Student: The target is a CS domain-containing protein from Strongyloidea.

Target sequence: MITPSFSIVQDEKWLIFTIRAPYAKIADVEIEYGDDIFMFSAPPYYLRVHLPREVEDDGSGTASYDSSLGEFTVHVPKRHVGEDFPRLDMITELLNPQKLLTAKQLVEEVENDEDTEGEQLEF

Starting nanobody: QVQLQESGGGLVQAGGSLRLSCAASGQTFNLKVMGWFRQAPGKEREFVALIELSDGSPYYADSVQGRFTISRDNAETTVYLQMNSLKPEDTAVYYCAAEEYGSGGYGGGIDYWGQGTQVTVSS

Computed backbone of the complex, before any changes:
Amino acid sequence: MITPSFSIVQDEKWLIFTIRAPYAKIADVEIEYGDDIFMFSAPPYYLRVHLPREVEDDGSGTASYDSSLGEFTVHVPKRHVGEDFPRLDMITELLNPQKLLTAKQLVEEVENDEDTEGEQLEF
Amino acid sequence: QVQLQESGGGLVQAGGSLRLSCAASGQTFNLKVMGWFRQAPGKEREFVALIELSDGSPYYADSVQGRFTISRDNAETTVYLQMNSLKPEDTAVYYCAAEEYGSGGYGGGIDYWGQGTQVTVSS
């Protein structure tokens, strides 16, 4: 499976996923989320995102597709309205939550916290 | 970088078979997935088949499942598409595609494309 490009923005109530999947067949799309996990499957694409806070599958979420852009837009309700989701631009962290930081702890400097969407995790 | 070169396209009668090849050259060590997409005149490019280079796990579009087989050469970064029981609706330009490790979530999921090879299935 291939990993689509994606971005996440937020407001008080919502996470708003934009997922670029131009080769996906709309009829085959499956979207699931809850707690700190968001999953999107639309062959040949698969996306699993590890969120910094929790979301709720309360039936209020929506999904739409723009065929001219090849983009899905998914509205995912926050479990706690008004809660801030930090580091939604850290793509590598969102795809692979990291637990390794031993050498970087000793340096105490995270100047390699690149402005890229989490290509390197600095903990 | 990586270059992809397709071969094996041609003209075949309905019910016939063709085998496509795609050779990857350059810095191929970081390739995660290789596969095939196709585009018929006046249509959007569509997924055909993918193979995981780590373990050889294949994935197919529904329209080709059971008729097409994707495989790889373990010694070379080369993938094959065996196309059996060909139909006129399989007529398209077939593109080799590849995704690198660590590029997921950036760049739209496919990092490299071949030039394409024409497959024409006459009735």

Tutor: Every structure and every change in binding here is predicted, not measured.

Student: Numbering each chain sequentially, the first step is G102P in the binder's CDR3, where glycine has no steady target contact. Would you expect it to destabilise the complex?

Tutor: No, the complex is predicted to be stabilised. The pose shifts, P102 rests on target L95, and binder G109 gains a backbone hydrogen bond with target T3. Proline probably stiffens the loop while adding nonpolar surface. This becomes the baseline.

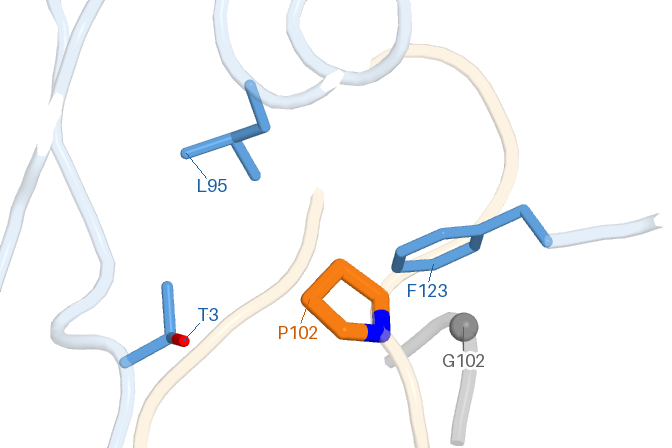
G102P with target T3, L95 and F123, showing the old side chain in gray, the new in orange and target residues in blue. Dashes in these pictures mark polar contacts in a single prediction; the description keeps to bonds found in a majority of the models.

Student: Next are E99F and G105V in CDR3. The glutamate touches target I2 and T3 and hydrogen-bonds to T3's backbone; the glycine has no steady partner. Is association less stable?

Tutor: No, it is computed to be more stable, and both swaps carry forward. In a shifted pose, F99 meets target I2 and Y45, V105 meets M90, and binder Y101 and D111 reach target T3 and R20, respectively. Hydrogen bonds to target M1 disappear. Added hydrophobic packing may explain the gain, but this step cannot separate the swaps.

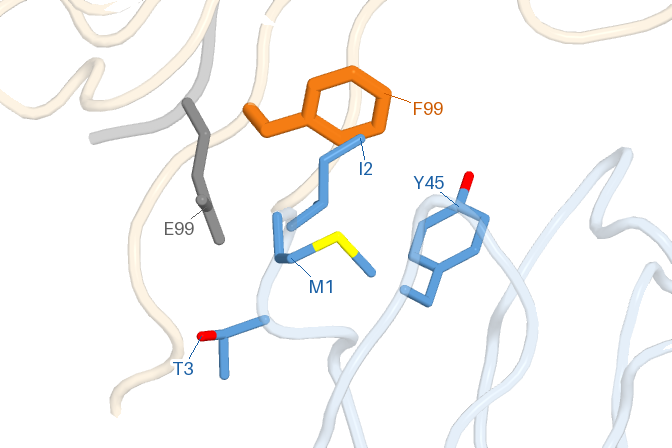
E99F with target M1, I2, T3 and Y45.

Student: In CDR1, V33 only grazes target M1 and I2. Is V33N favourable for binding?

Tutor: Yes, it is predicted to be favourable and joins the baseline. Asparagine grazes the same residues, so the contacts don't explain why.

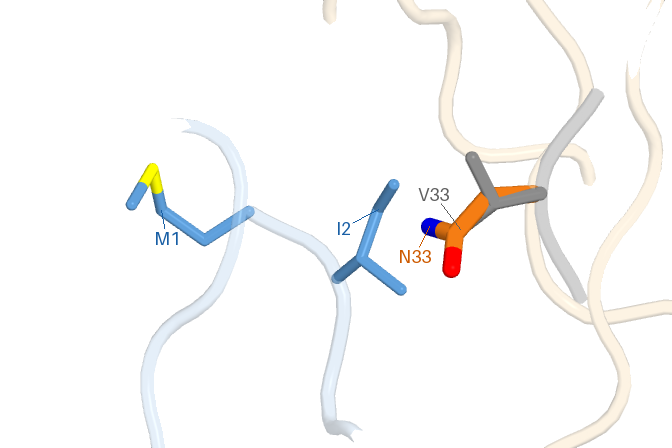
V33N with target M1 and I2.

Student: Binder P102 now lies against target T3, S5 and L95, while G109 brushes S5. What follows from P102F with G109S?

Tutor: Decline, and a large one in the predictions. F102 contacts target T3, I91 and L95, and S109 makes a backbone hydrogen bond to S5, but binder Y101 loses target L95. Either swap could distort the loop. The baseline stays.

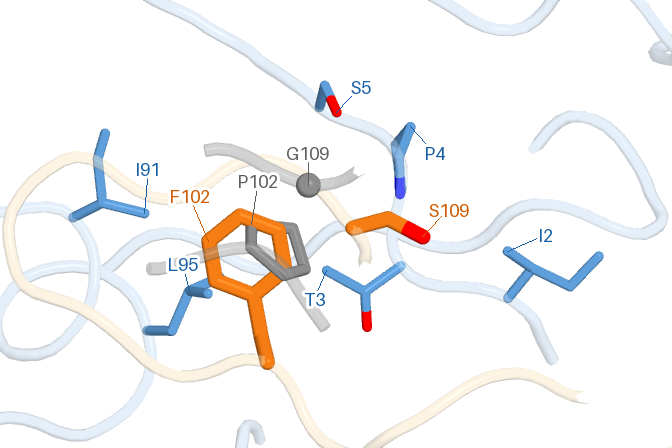
P102F and G109S with target I2, T3, P4, S5, I91 and L95.

Student: Binder N33 skims target M1 and I2, and binder Y101 lies on target T3 and L95. Say what N33Y with Y101V does to the interaction.

Tutor: It greatly loosens the modelled interaction. Y33 presses on target M1 and I2 and hydrogen-bonds to M1's backbone, but V101 hardly reaches T3. Valine may be too short to replace the ring, though either swap could be responsible.

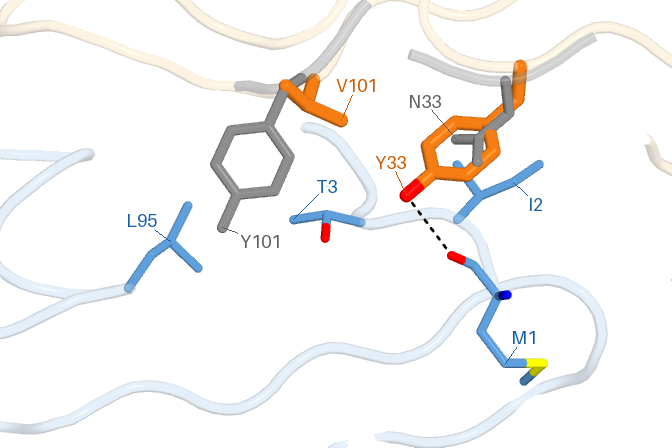
N33Y and Y101V with target M1, I2, T3 and L95.

Student: Binder F99 sits against target I2 and Y45, and G107 lightly touches S5, F6 and I91. Would you expect F99N with G107A to destabilise the complex?

Tutor: Yes, the prediction is severe destabilisation, with a different pose. N99 keeps only target I2, and A107 grazes T3, P4 and S5. Lost aromatic packing and reduced loop flexibility are both plausible causes.

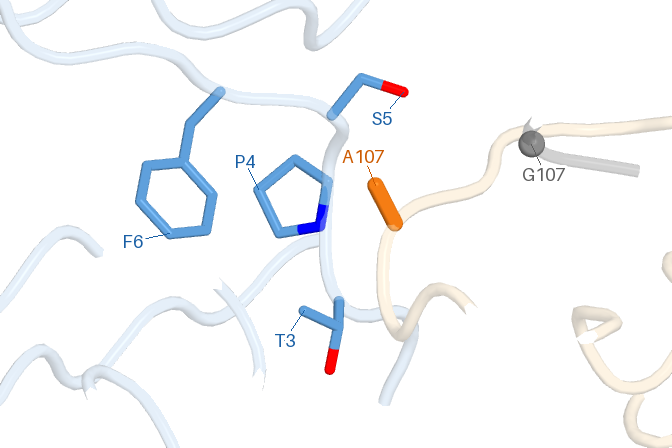
G107A with target T3, P4, S5 and F6, the old binder overlaid on the new pose.

Student: In CDR3, G104 brushes target D89 and I91. Does G104A make association less stable?

Tutor: Yes, it is computed to be less stable. Alanine skims target I91 and T92, while binder Y101 loses target T3 and L95, and binder P102 loses target S5. The loop may need a backbone shape that glycine adopts more easily.

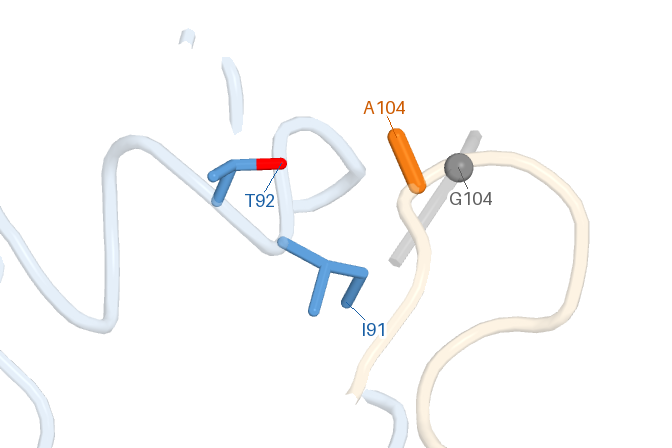
G104A with target I91 and T92.

Student: Is P102L favourable, replacing the binder proline that touches target T3, S5 and L95?

Tutor: No, it is predicted to be unfavourable. Leucine keeps those partners and adds target P4, F6 and I91, yet binder Y101 loses target T3 and L95. A larger residue probably displaces its neighbour, and proline's backbone restraint is gone. More contacts at one position can cost contacts at another.

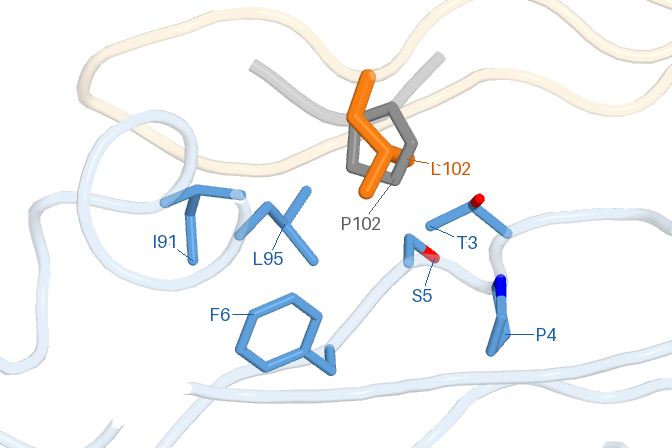
P102L with target T3, P4, S5, F6, I91 and L95.

Student: Binder S103 has only glancing contact with target I91 and T92. What is the binding consequence of S103H?

Tutor: None, or nearly none, in the predictions. Histidine touches the same residues just as lightly, suggesting that this position sits at the rim of the interface. The baseline keeps serine.

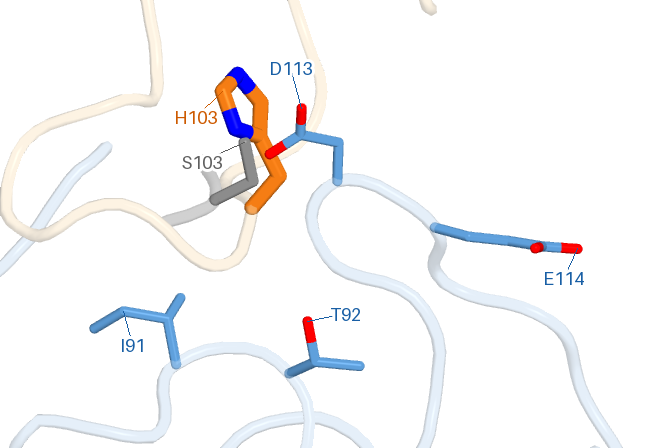
S103H with target I91, T92, D113 and E114.

Student: CDR2's Y59 rests on target M1 and P44, and binder V105 has no steady contact in the current baseline. Say what Y59K with V105M does.

Tutor: Nothing notable; the modelled interaction holds, and neither swap is kept. K59 retains target M1 but loses P44, and M105 finds no lasting partner. Lysine's long carbon chain may partly stand in for the ring.

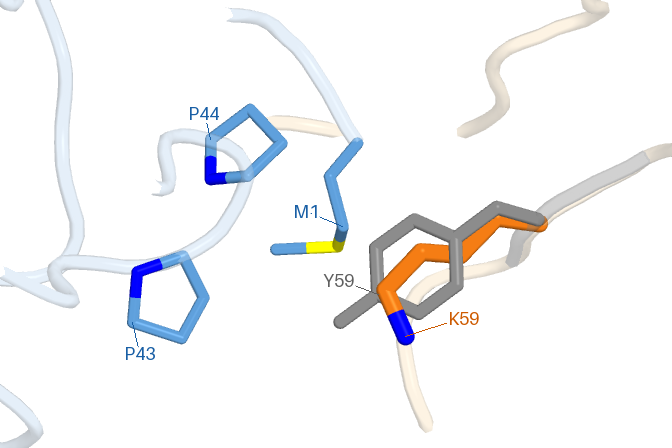
Y59K with target M1, P43 and P44.

Student: Binder Y106 has no steady target contact in the baseline. Would you expect Y106V to destabilise the complex?

Tutor: No, predicted stability stays about the same. Valine also makes no lasting contact, so this side chain probably contributes little. The baseline is unchanged.

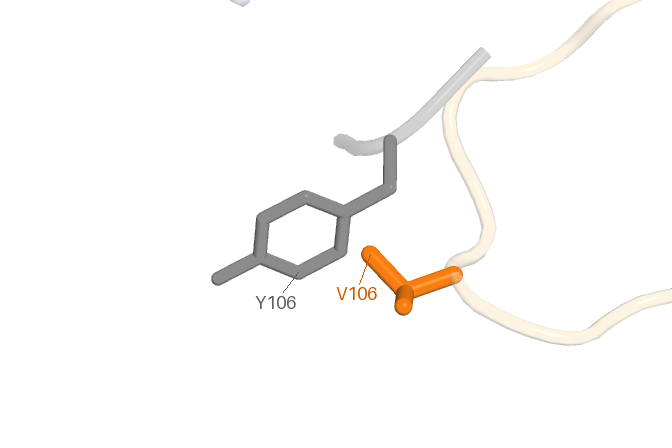
Y106V, with the old binder overlaid on the new pose and no target residue close enough to draw.

Student: F99E with V105G restores the starting residues at both positions. F99 touches target I2 and Y45, while V105 has no steady partner. Is association less stable?

Tutor: Yes, it is computed to be less stable. E99 keeps only target I2, and G105 has no steady contact. The pose shifts: binder E46 forms a salt bridge with target K25, but binder D62 approaches the like-charged target D28, and binder Y101 loses its contacts. The missing ring may be what unsettles the loop.

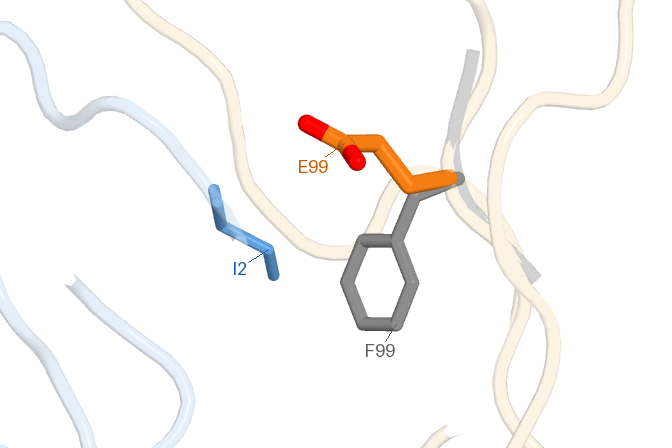
F99E with target I2, the old binder overlaid on the new pose.

Student: Is F99E alone favourable, replacing the ring that lies against target I2 and Y45?

Tutor: No, it is predicted to be strongly unfavourable. E99 loses target Y45, the pose shifts, and binder Y101 comes away from target T3 and L95. This isolates position 99: a hydrophobic ring seems to suit this patch far better than a charge. The contacts don't clearly explain why the double reversal is milder.

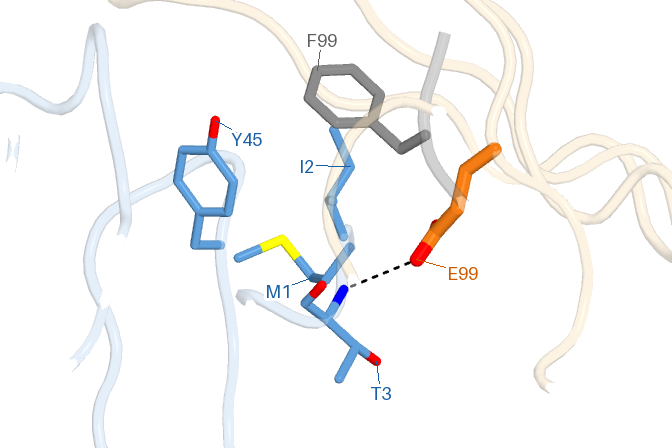
F99E with target M1, I2, T3 and Y45.

Student: CDR2's L50 contacts target M1 and I2, and binder Y101 contacts target T3 and L95. What follows from L50F with Y101I?

Tutor: Decline, predicted to be steep. F50 keeps only target I2, I101 has no steady contact, and binder P102 loses target S5. As with valine, a branched side chain at 101 seems unable to match tyrosine's reach, though L50F may share the blame.

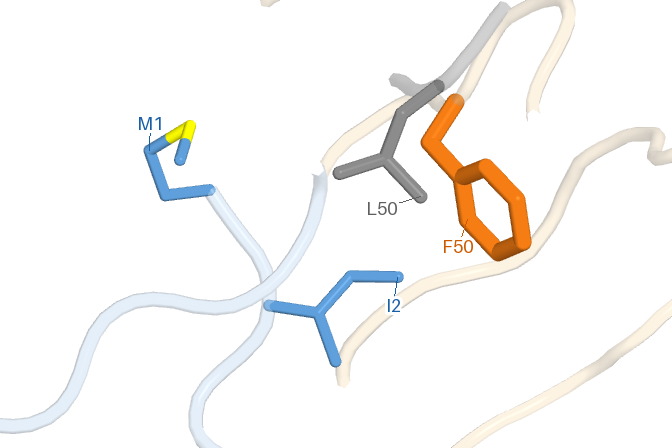
L50F with target M1 and I2.

Student: In CDR3, D111 forms a salt bridge with target R20. Say what D111W does to the interaction.

Tutor: It sharply loosens the modelled interaction. Tryptophan lies against target I2, Y23 and P44 and hydrogen-bonds to Y45, but the salt bridge is gone. The pose shifts, pulling binder R45 off target Y23 and binder Y101 off target T3 and L95. Added bulk probably compounds the lost charge.

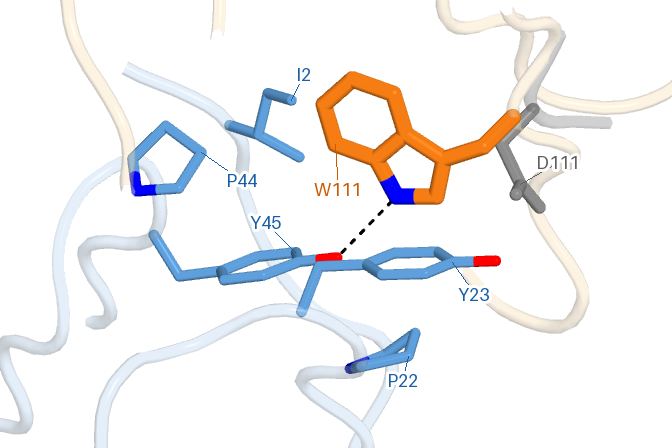
D111W with target I2, P22, Y23, P44 and Y45, the old binder overlaid on the new pose.

Student: Binder Y59 touches target M1 and P44, and G107 skims S5, F6 and I91. Would you expect Y59L with G107W to destabilise the complex?

Tutor: Yes, it is likely destabilised by a wide margin. L59 keeps only target P44. In a shifted pose, W107 lies on target T3, I91 and L95, while binder Y101 loses target T3 and L95. Tryptophan may be taking the tyrosine's place, although neither swap is isolated.

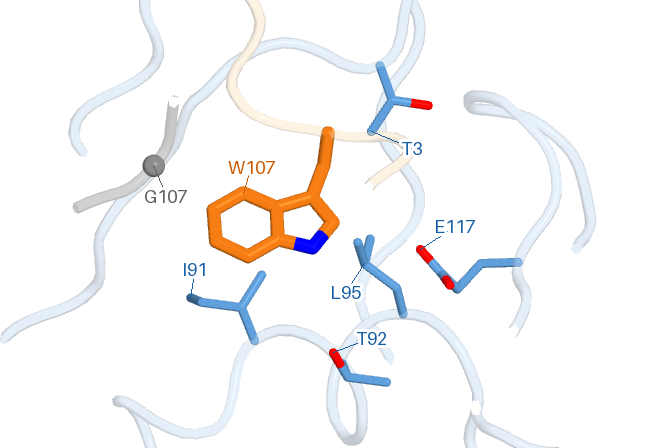
G107W with target T3, I91, T92, L95 and E117, the old binder overlaid on the new pose.

Student: Binder L50 rests on target M1 and I2, and binder D111 pairs with target R20. Does L50H with D111N make association less stable?

Tutor: Yes, it is computed to be far less stable. The pose is too uncertain to assign new contacts. Removing a charge and making a hydrophobic contact polar could both hurt.

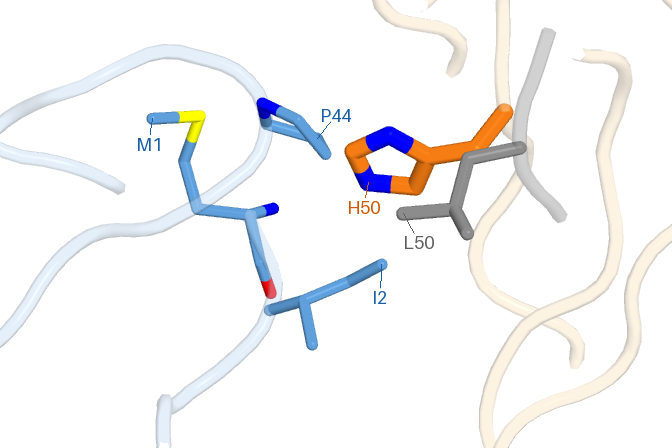
L50H with target M1, I2 and P44.

Student: Is D111S favourable, replacing the aspartate that pairs with target R20?

Tutor: No, it is predicted to be unfavourable. Serine makes no steady target contact. Since even a small replacement loses ground, the salt bridge itself probably matters.

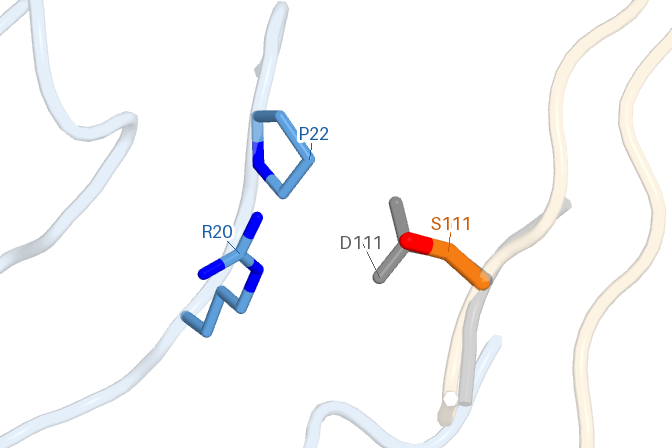
D111S with target R20 and P22.

Student: Which design is best overall?

Tutor: The baseline carrying V33N, E99F, G102P and G105V. It is predicted to bind far better than the start, with a confidently modelled interface.

Final sequence: QVQLQESGGGLVQAGGSLRLSCAASGQTFNLKNMGWFRQAPGKEREFVALIELSDGSPYYADSVQGRFTISRDNAETTVYLQMNSLKPEDTAVYYCAAFEYPSGVYGGGIDYWGQGTQVTVSS

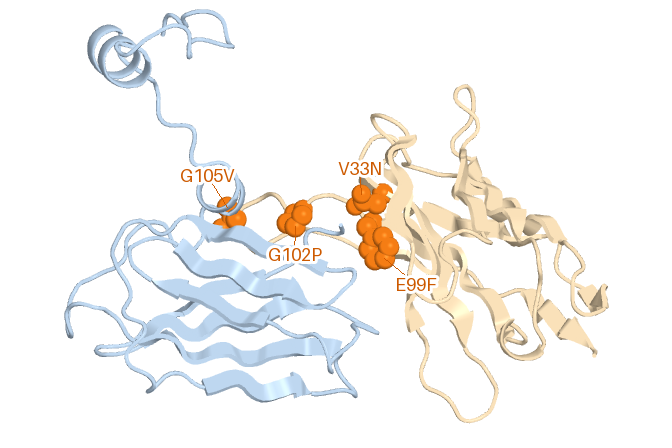
The whole final complex, with the target pale blue, the binder pale orange and side chains that differ from the start as orange spheres.

Student: What does this target want from a binder?

Tutor: The predictions favor nonpolar packing around the target's N-terminus, supported by a charge pair. In CDR3, that means an aromatic ring at 99 against target I2 and Y45, a compact proline at 102 against T3, S5 and L95, and aspartate at 111 facing R20. Tyrosine at 101 also looks important, as its contacts with target T3 and L95 vanish in many poorer designs, though it is never swapped alone.

Binder L50 and Y59 cover target M1 and its surroundings, while framework F37, R45, F47 and W113 together cover target P22, Y23 and P44. Asparagine is favored over valine at binder 33 for unclear reasons, and binder positions 103, 105 and 106 appear tolerant.

The predictions disfavor glutamate at 99, bulk at 102, losing the charge at 111 and replacing G104 with alanine. Replacing G107 or G109 also looks risky, though the evidence comes only from paired swaps. Above all, they favor keeping CDR3 seated over adding contacts that dislodge it.